# Substitutions in a helical minibinder against a DUF503 protein

The binder covered one face of a β-sheet, together with an adjoining helix and loop, on a DUF503 domain-containing protein from Anaerolineaceae. The sheet presented largely hydrophobic side chains, while the helix offered polar and basic ones. The binder was a 70-residue miniprotein with two helices.

Target sequence, possibly one domain of the protein: MHIGILTFQLKLGDSHSLKSKRSQIKPFVNHMHKKFNISISEIDLLEVWDRSVIGCVIVGNEKRFLDSSLKKIYNYMQSTFLDIEFFDEKFEIW

Starting binder sequence: SLSKEQLEEIAAILKAMLKAIEKELKEAESGGGGSDDESDFWFGKKQLKAKEKILKKALKEIEKELKAMS

Computed backbone of the complex, before any changes:
């Protein structure tokens, strides 16, 4: 078994409370989960109103497939959620 | 091959994701504590348990590797 890990930060342009952040992150996470059938969740900056660290994990039998899938997933979110700034991405395969 | 430090970082990420899933499962079962019906609909309990199983398996594999390095 191999695992692919993608972590990144996101910033919400107009979020002034934790409730506002959660209401924007939940649809994002749910959409990505349904689109790619991946494990995805907020993993840090939980108490920050307009930023978050997101972790995404996939598993498979081939490292090359996992690497290409993670890059496809990251490119998709950047092109789909234009009102979210994505940065500090890190890709690792184990 | 990954270094011990890289594997420790991956293990920390997996633990954080498992903590998030456990919180979501607790909220799904606890409907009364700070209830939001859309929270119960977020992943569905079945999907959350499936993701939890996969992440726990991955964490066990990494911890086995870390133990072998120490």
């Amino acid at each position: 078994m191999h695992i692919g890990i993608l972590t990144f930060q996101l910033k919400l342009g107009d979020s002034h409370s934790l409730k506002s952040k959660r209401s924007q992150i939940k649809p994002f996470v749910n959409h990505m989960h349904k689109k790619f059938n991946i494990s995805i969740s907020e993993i840090d900056l939980l108490e920050v109103w307009d930023r978050s660290v997101i972790g995404c994990v996939i598993v498979g039998n081939e490292k090359r497939f996992l690497d290409s899938s993670l890059k496809k997933i990251y490119n998709y979110m950047q092109s789909t959620f234009l009102d979210i700034e994505f940065f500090d991405e890190k890709f690792e395969i184990w | 091959s990954l270094s011990k430090e890289q594997l420790e970082e991956i293990a920390a990420i997996l633990k954080a994701m498992l903590k998030a899933i456990e919180k979501e499962l607790k909220e799904a079962e606890s409907g009364g504590g700070g209830s939001d019906d859309e929270s119960d609909f977020w992943f569905g309990k079945k999907q959350l348990k499936a993701k939890e199983k996969i992440l726990k398996k991955a964490l066990k594999e990494i911890e086995k590797e870390l133990k072998a390095m120490s």

Nothing here was measured: the structures were computed, and the effects on binding are presumably reasonable estimates drawn from them. Each design was made from, and compared with, the best one so far, called the incumbent. All substitutions were in the binder, and target residues are identified as such.

## The sheet face and its borders

The first design combined L14Y in helix 1 with F43P and Q47R in helix 2. L14 had packed on target V57, F43 had rested on target H33, and Q47 had grazed that same histidine. This variant was expected to bind more weakly than the starting design. It had no reliable pose. Proline may have disrupted helix 2, or tyrosine may have crowded the sheet, but the effects could not be separated.

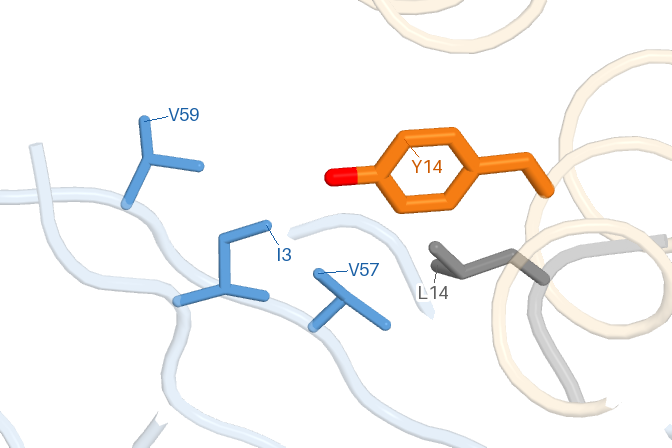
L14Y near target I3, V57 and V59, with the old side chain in gray, the new one in orange and target residues in blue. Throughout, dashed lines are the polar contacts of just the one model drawn; the text goes by what most predictions agree on, which may be fewer bonds.

The next design carried Q6E, M17L, E24D and K51S. In helix 1, Q6 had brushed target E92, M17 had lain across target S39, I40, I43, G55 and V57, and E24 had lacked a steady partner. In helix 2, K51 had packed on target H33, I38 and S39 and hydrogen-bonded to target N37. Predicted binding after these substitutions was stronger, and all four were kept. L17 occupied much the same patch, with target S41 in place of S39, while S51 hydrogen-bonded to target S39. D24 just reached target S41, and E6 made no lasting contact. A less flexible core residue and a short polar partner for the target serine may both have helped, though neither was tested alone.

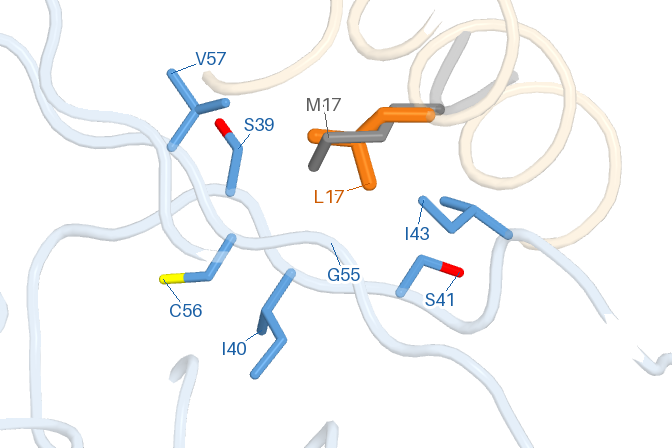
M17L among target S39, I40, S41, I43, G55, C56 and V57.

E9L, I10Y, A16P and I21M were then made together in helix 1. I10 and A16 had packed on target I5 and I43, respectively, while E9 had lightly touched target K90, and I21 target S39 and S41. Predicted affinity stood below that of the incumbent. No dependable complex emerged. A mid-helix proline, which removes a backbone hydrogen bond, was a plausible cause, as was the added bulk at position 10.

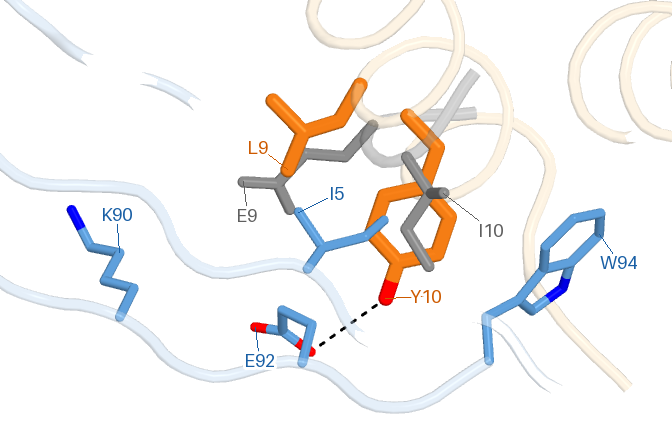
I10Y and E9L beside target I5, K90, E92 and W94.

F43M replaced a helix 2 ring that by now only skimmed target H33 and K34. Against the target, it made for an essentially unchanged binder in the prediction, and the incumbent stayed. Methionine was similarly loose against target N30 and H33, although binder Q47 gained a hydrogen bond to that histidine. Position 43 appeared too peripheral for the exchange to matter.

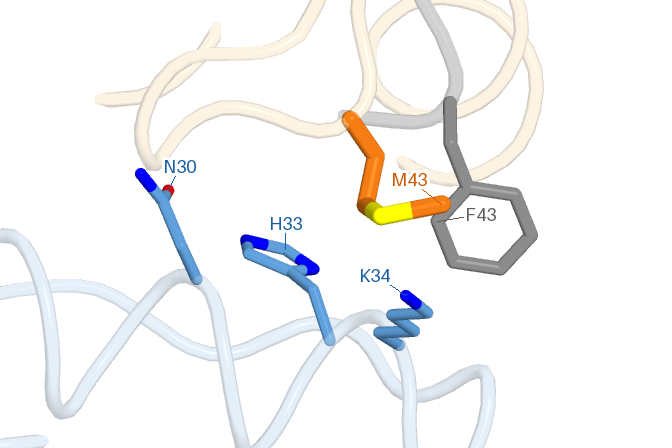
F43M near target N30, H33 and K34.

## Helix 1 along the strands

A20K was paired with E27Q. A20 had sat just within reach of target S41 and E42, and E27 within reach of target K26. Binding of this variant was expected to be weaker than the incumbent's. Its placement on the target was uncertain. Lysine may have been too long for the space over the strand, and glutamine removed a negative charge near a target lysine.

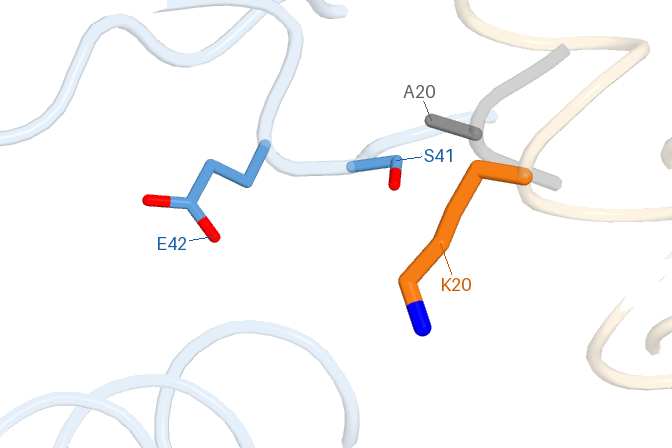
A20K next to target S41 and E42.

I13F enlarged a side chain that had packed on target I5 and T7. Modelled binding was stronger, and the substitution was carried forward. The ring retained those partners and extended to target I43, G55 and V57. Binder I10 gained packing on target W94, while A16 lost target I43 and L17 lost target I40. Because glycine has no side chain, target G55 probably left a hollow that phenylalanine filled better than isoleucine.

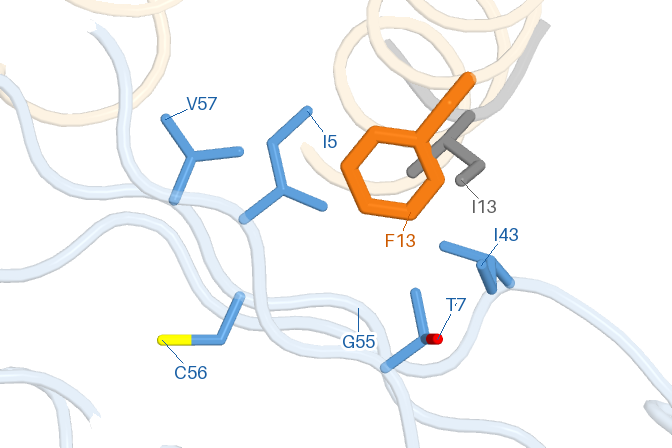
I13F with target I5, T7, I43, G55, C56 and V57.

D24K reversed the charge of a residue that hydrogen-bonded to target S41 in the incumbent. Computed affinity fell far below the incumbent's. The variant could not be placed with confidence. Lysine could not accept a hydrogen bond as aspartate did, and it would have brought positive charge near target K26, so both effects probably counted against it.

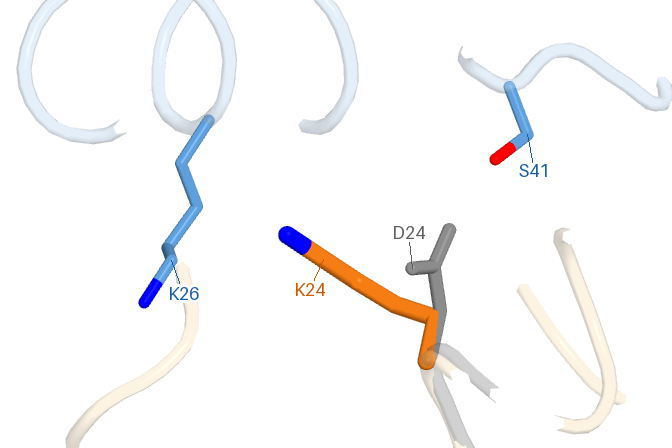
D24K near target K26 and S41, with the variant laid onto the earlier design's pose.

## The margins of the sheet

I54E put an acid in place of a helix 2 residue that had packed on target V59. It made for a better predicted binder and became the incumbent. Glutamate still leaned on that valine. Binder L14 picked up target V57, A58 shifted from target I3 to M1, and F13 lost target T7. These contacts did not clearly explain the gain, although a partly exposed position may have suited a polar side chain.

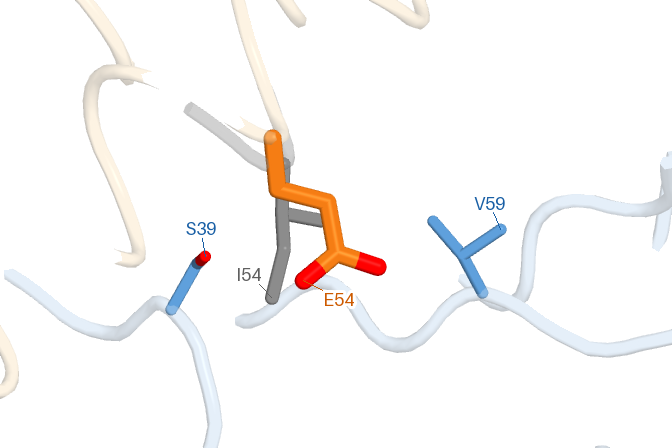
I54E beside target S39 and V59.

A20Y and E61R came next. A20 had been in marginal contact with target S41, E42 and I43, and E61, in helix 2, had packed on target M1. The variant was expected to bind far more weakly than the incumbent. No credible pose was found. As with lysine, a large residue at position 20 may have held helix 1 off the strand, but the charge reversal at 61 could also have contributed.

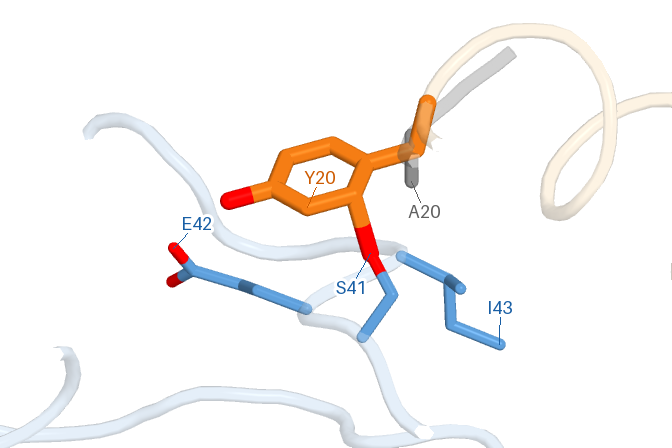
A20Y against target S41, E42 and I43.

E9I removed a helix 1 acid that lay close to the like charge of target E92. Predicted binding was about the same, and the substitution was dropped. Isoleucine found no steady partner. Relieving this presumably solvent-screened repulsion appeared to be worth little on its own.

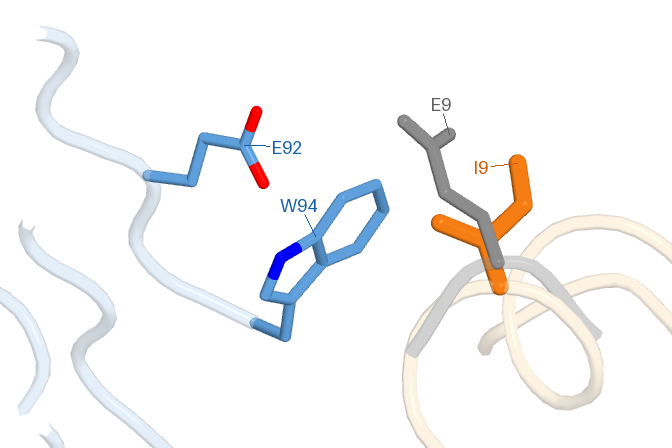
E9I near target E92 and W94.

K53A and K64A shortened two helix 2 lysines, neither of which had a persistent target contact. Modelled affinity stood level with that of the incumbent, which was retained. The alanines also stayed clear of the target, consistent with positions facing solvent.

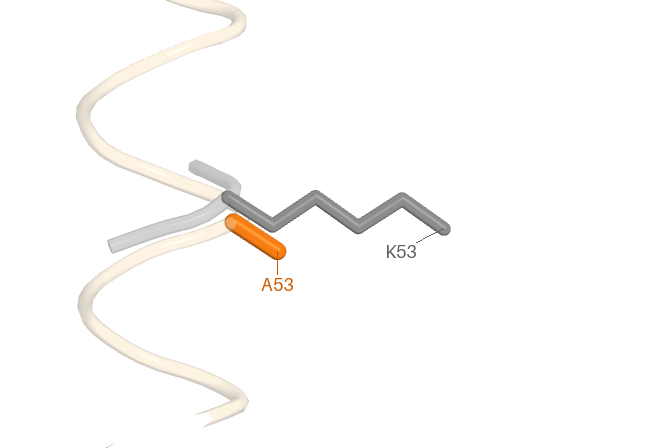
K53A, with no target residue close enough to be drawn.

A58L enlarged a helix 2 residue that had packed on target M1. The result was a binder of about equal predicted strength, and it was not adopted. Leucine reached target V59 as well as M1, but binder E54 lost that valine and I62 lost target I3. Packing seemed to have been redistributed with no net gain.

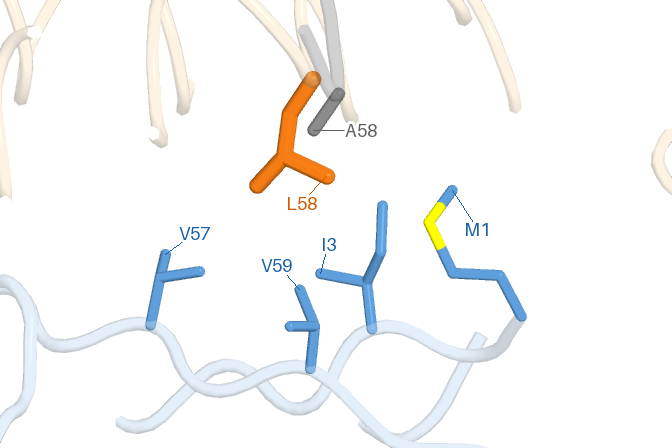
A58L among target M1, I3, V57 and V59.

## Helix 2 from the sheet to the target helix

G44L, E54T and A58L were made together. G44 had only grazed target N30, while E54 had packed on target V59 and A58 on target M1. This variant was expected to bind more strongly than the incumbent, and replaced it. L44 lay against target N30, H33 and K34, T54 kept target V59, and L58 covered target M1, I3 and V59. Binder D40 gained packing on target K34, and Q47 a hydrogen bond to the backbone of target H33, while L14, E61 and I62 each lost packing near the sheet. Since A58L alone had been neutral, the gain probably required another of the substitutions. G44L was a plausible contributor, as leucine both adds contact surface and favors a helix more than glycine does.

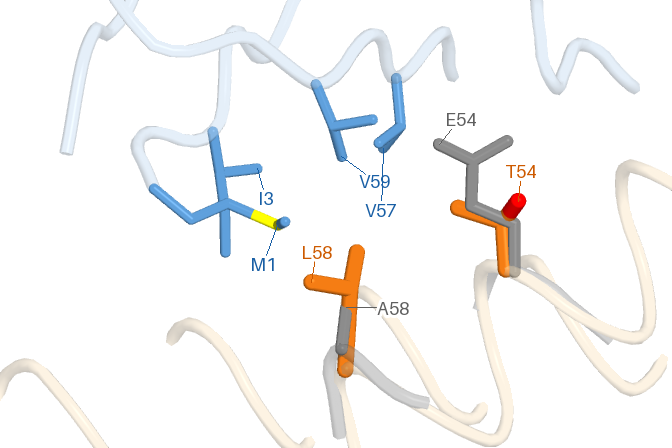
A58L and E54T with target M1, I3, V57 and V59.

Q47L replaced the glutamine that packed on target H33 and hydrogen-bonded to its backbone. Computed binding was essentially the same, so glutamine stayed. Leucine packed on target H33 and K34, but binder D40 lost that lysine and S51 lost a hydrogen bond to the backbone of target I38. The added nonpolar contact may have roughly offset the polar losses.

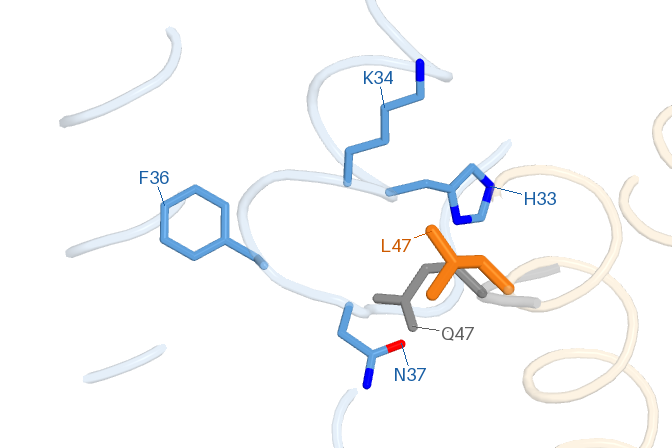
Q47L beside target H33, K34, F36 and N37.

L44T put a smaller, β-branched residue where leucine had rested on target N30, H33 and K34. Predicted affinity stood far below that of the incumbent. Threonine scarcely reached target N30, and binder S51 again lost its bond to the target I38 backbone. Leucine's reach and helix preference probably helped seat this end of helix 2.

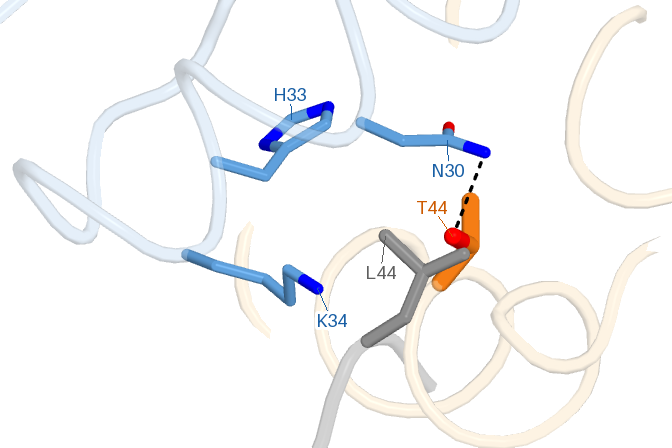
L44T facing target N30, H33 and K34.

## The strand edge and polar rim

A20P altered the helix 1 alanine that lightly touched target S41, E42 and I43. It made for a worse binder in the prediction. Proline packed on target S41, binder L17 gained a backbone hydrogen bond to that serine, and A16 regained target I43. However, binder D24 lost its hydrogen bond to target S41, and L44 lost target H33. Proline may have distorted the helix enough to displace the aspartate.

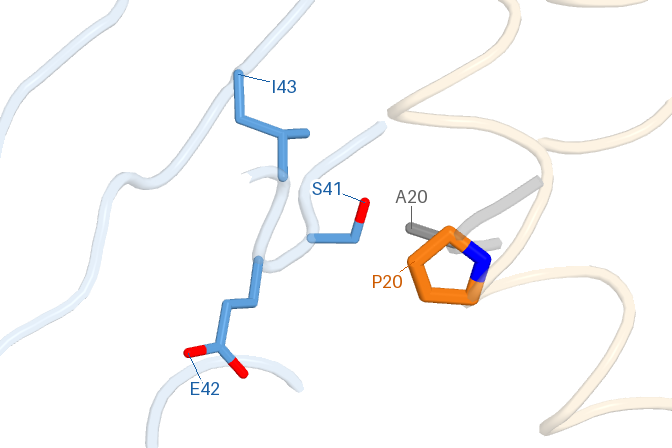
A20P next to target S41, E42 and I43.

E9R was combined with Q47K. E9 had no steady contact in the incumbent, while Q47 had packed on target H33 and bonded to its backbone. This variant was expected to bind more strongly, and both substitutions were kept. R9 formed a salt bridge with target E92, and K47 stayed on target H33 while hydrogen-bonding to target N37. Binder L44 lost its packing on the histidine. Nonpolar replacements at these positions had been neutral, which suggested that the new polar pairings helped, although their shares were unresolved.

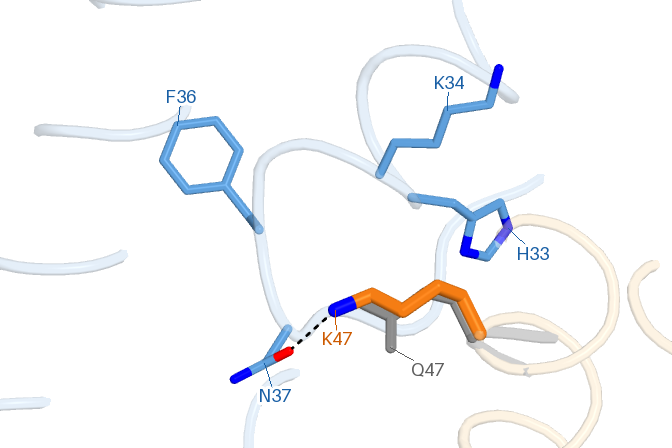
Q47K with target H33, K34, F36 and N37.

A16K and A20G changed two helix 1 alanines. Both had brushed target I43, and A20 also target S41 and E42. Modelled binding was about the same, leaving the incumbent in place. K16 packed on target I43, and G20 made a backbone hydrogen bond to target S41. Binder D24 and E27 formed salt bridges with target R22, but K23 came close to that like charge and T54 lost target V59. These changes, together with glycine's cost to helix stability, may have cancelled out.

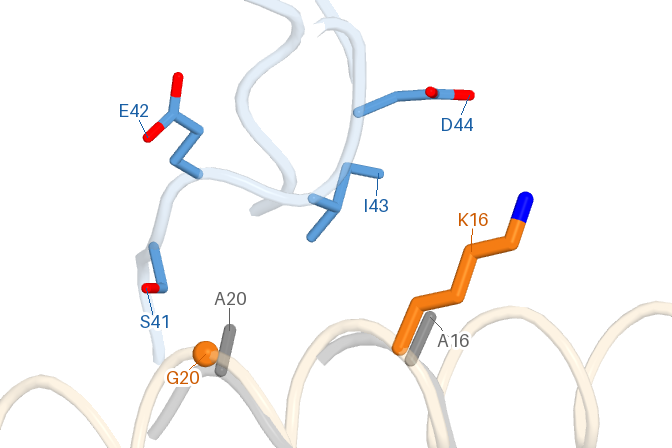
A20G and A16K near target S41, E42, I43 and D44.

## The interface as a whole

The best design was the one completed by E9R and Q47K. It also carried Q6E, I13F, M17L, E24D, G44L, K51S, I54T and A58L. Its interface was modelled with confidence, and it was predicted to bind far better than the starting design.

Final binder sequence: SLSKEELERIAAFLKALLKAIEKDLKEAESGGGGSDDESDFWFLKKKLKASEKTLKKLLKEIEKELKAMS

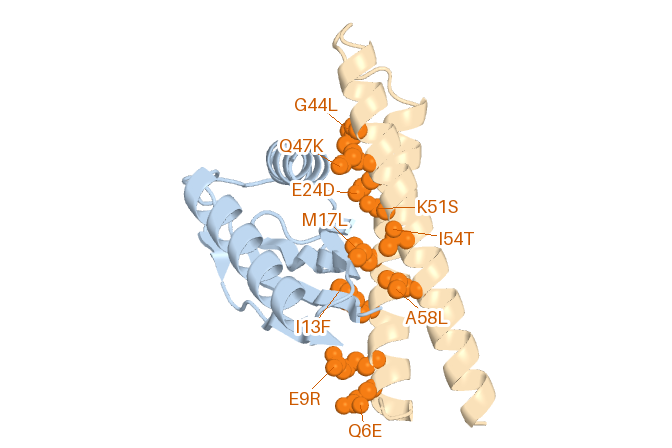
The final complex, with the target in pale blue, the binder in pale orange and side chains that differ from the start as orange spheres.

The predictions favored a hydrophobic center on the sheet, with an aromatic ring at binder position 13 and leucine at 17 over target I43, G55 and V57. Binder L55 and L58 extended this cover toward target I3 and V59, and L2, E6 and I10 lay against target W94. On the target helix, leucine was strongly preferred to threonine at binder position 44, with L48 packing on target H33 nearby.

Around that center, the favored designs had matched polar partners: binder D24 for target S41, S51 for target S39, K47 for target N37 and R9 for target E92. Binder E27 and D40 paired with target K26 and K34. Of these pairings, D24 had the clearest support from a single substitution. Position 54 did better with a polar residue than with isoleucine, and position 20 appeared to need a small one.

The predictions argued against lysine at 24 and threonine at 44. They also disfavored proline within the helices and bulk at 20, although most of that evidence came from combined substitutions.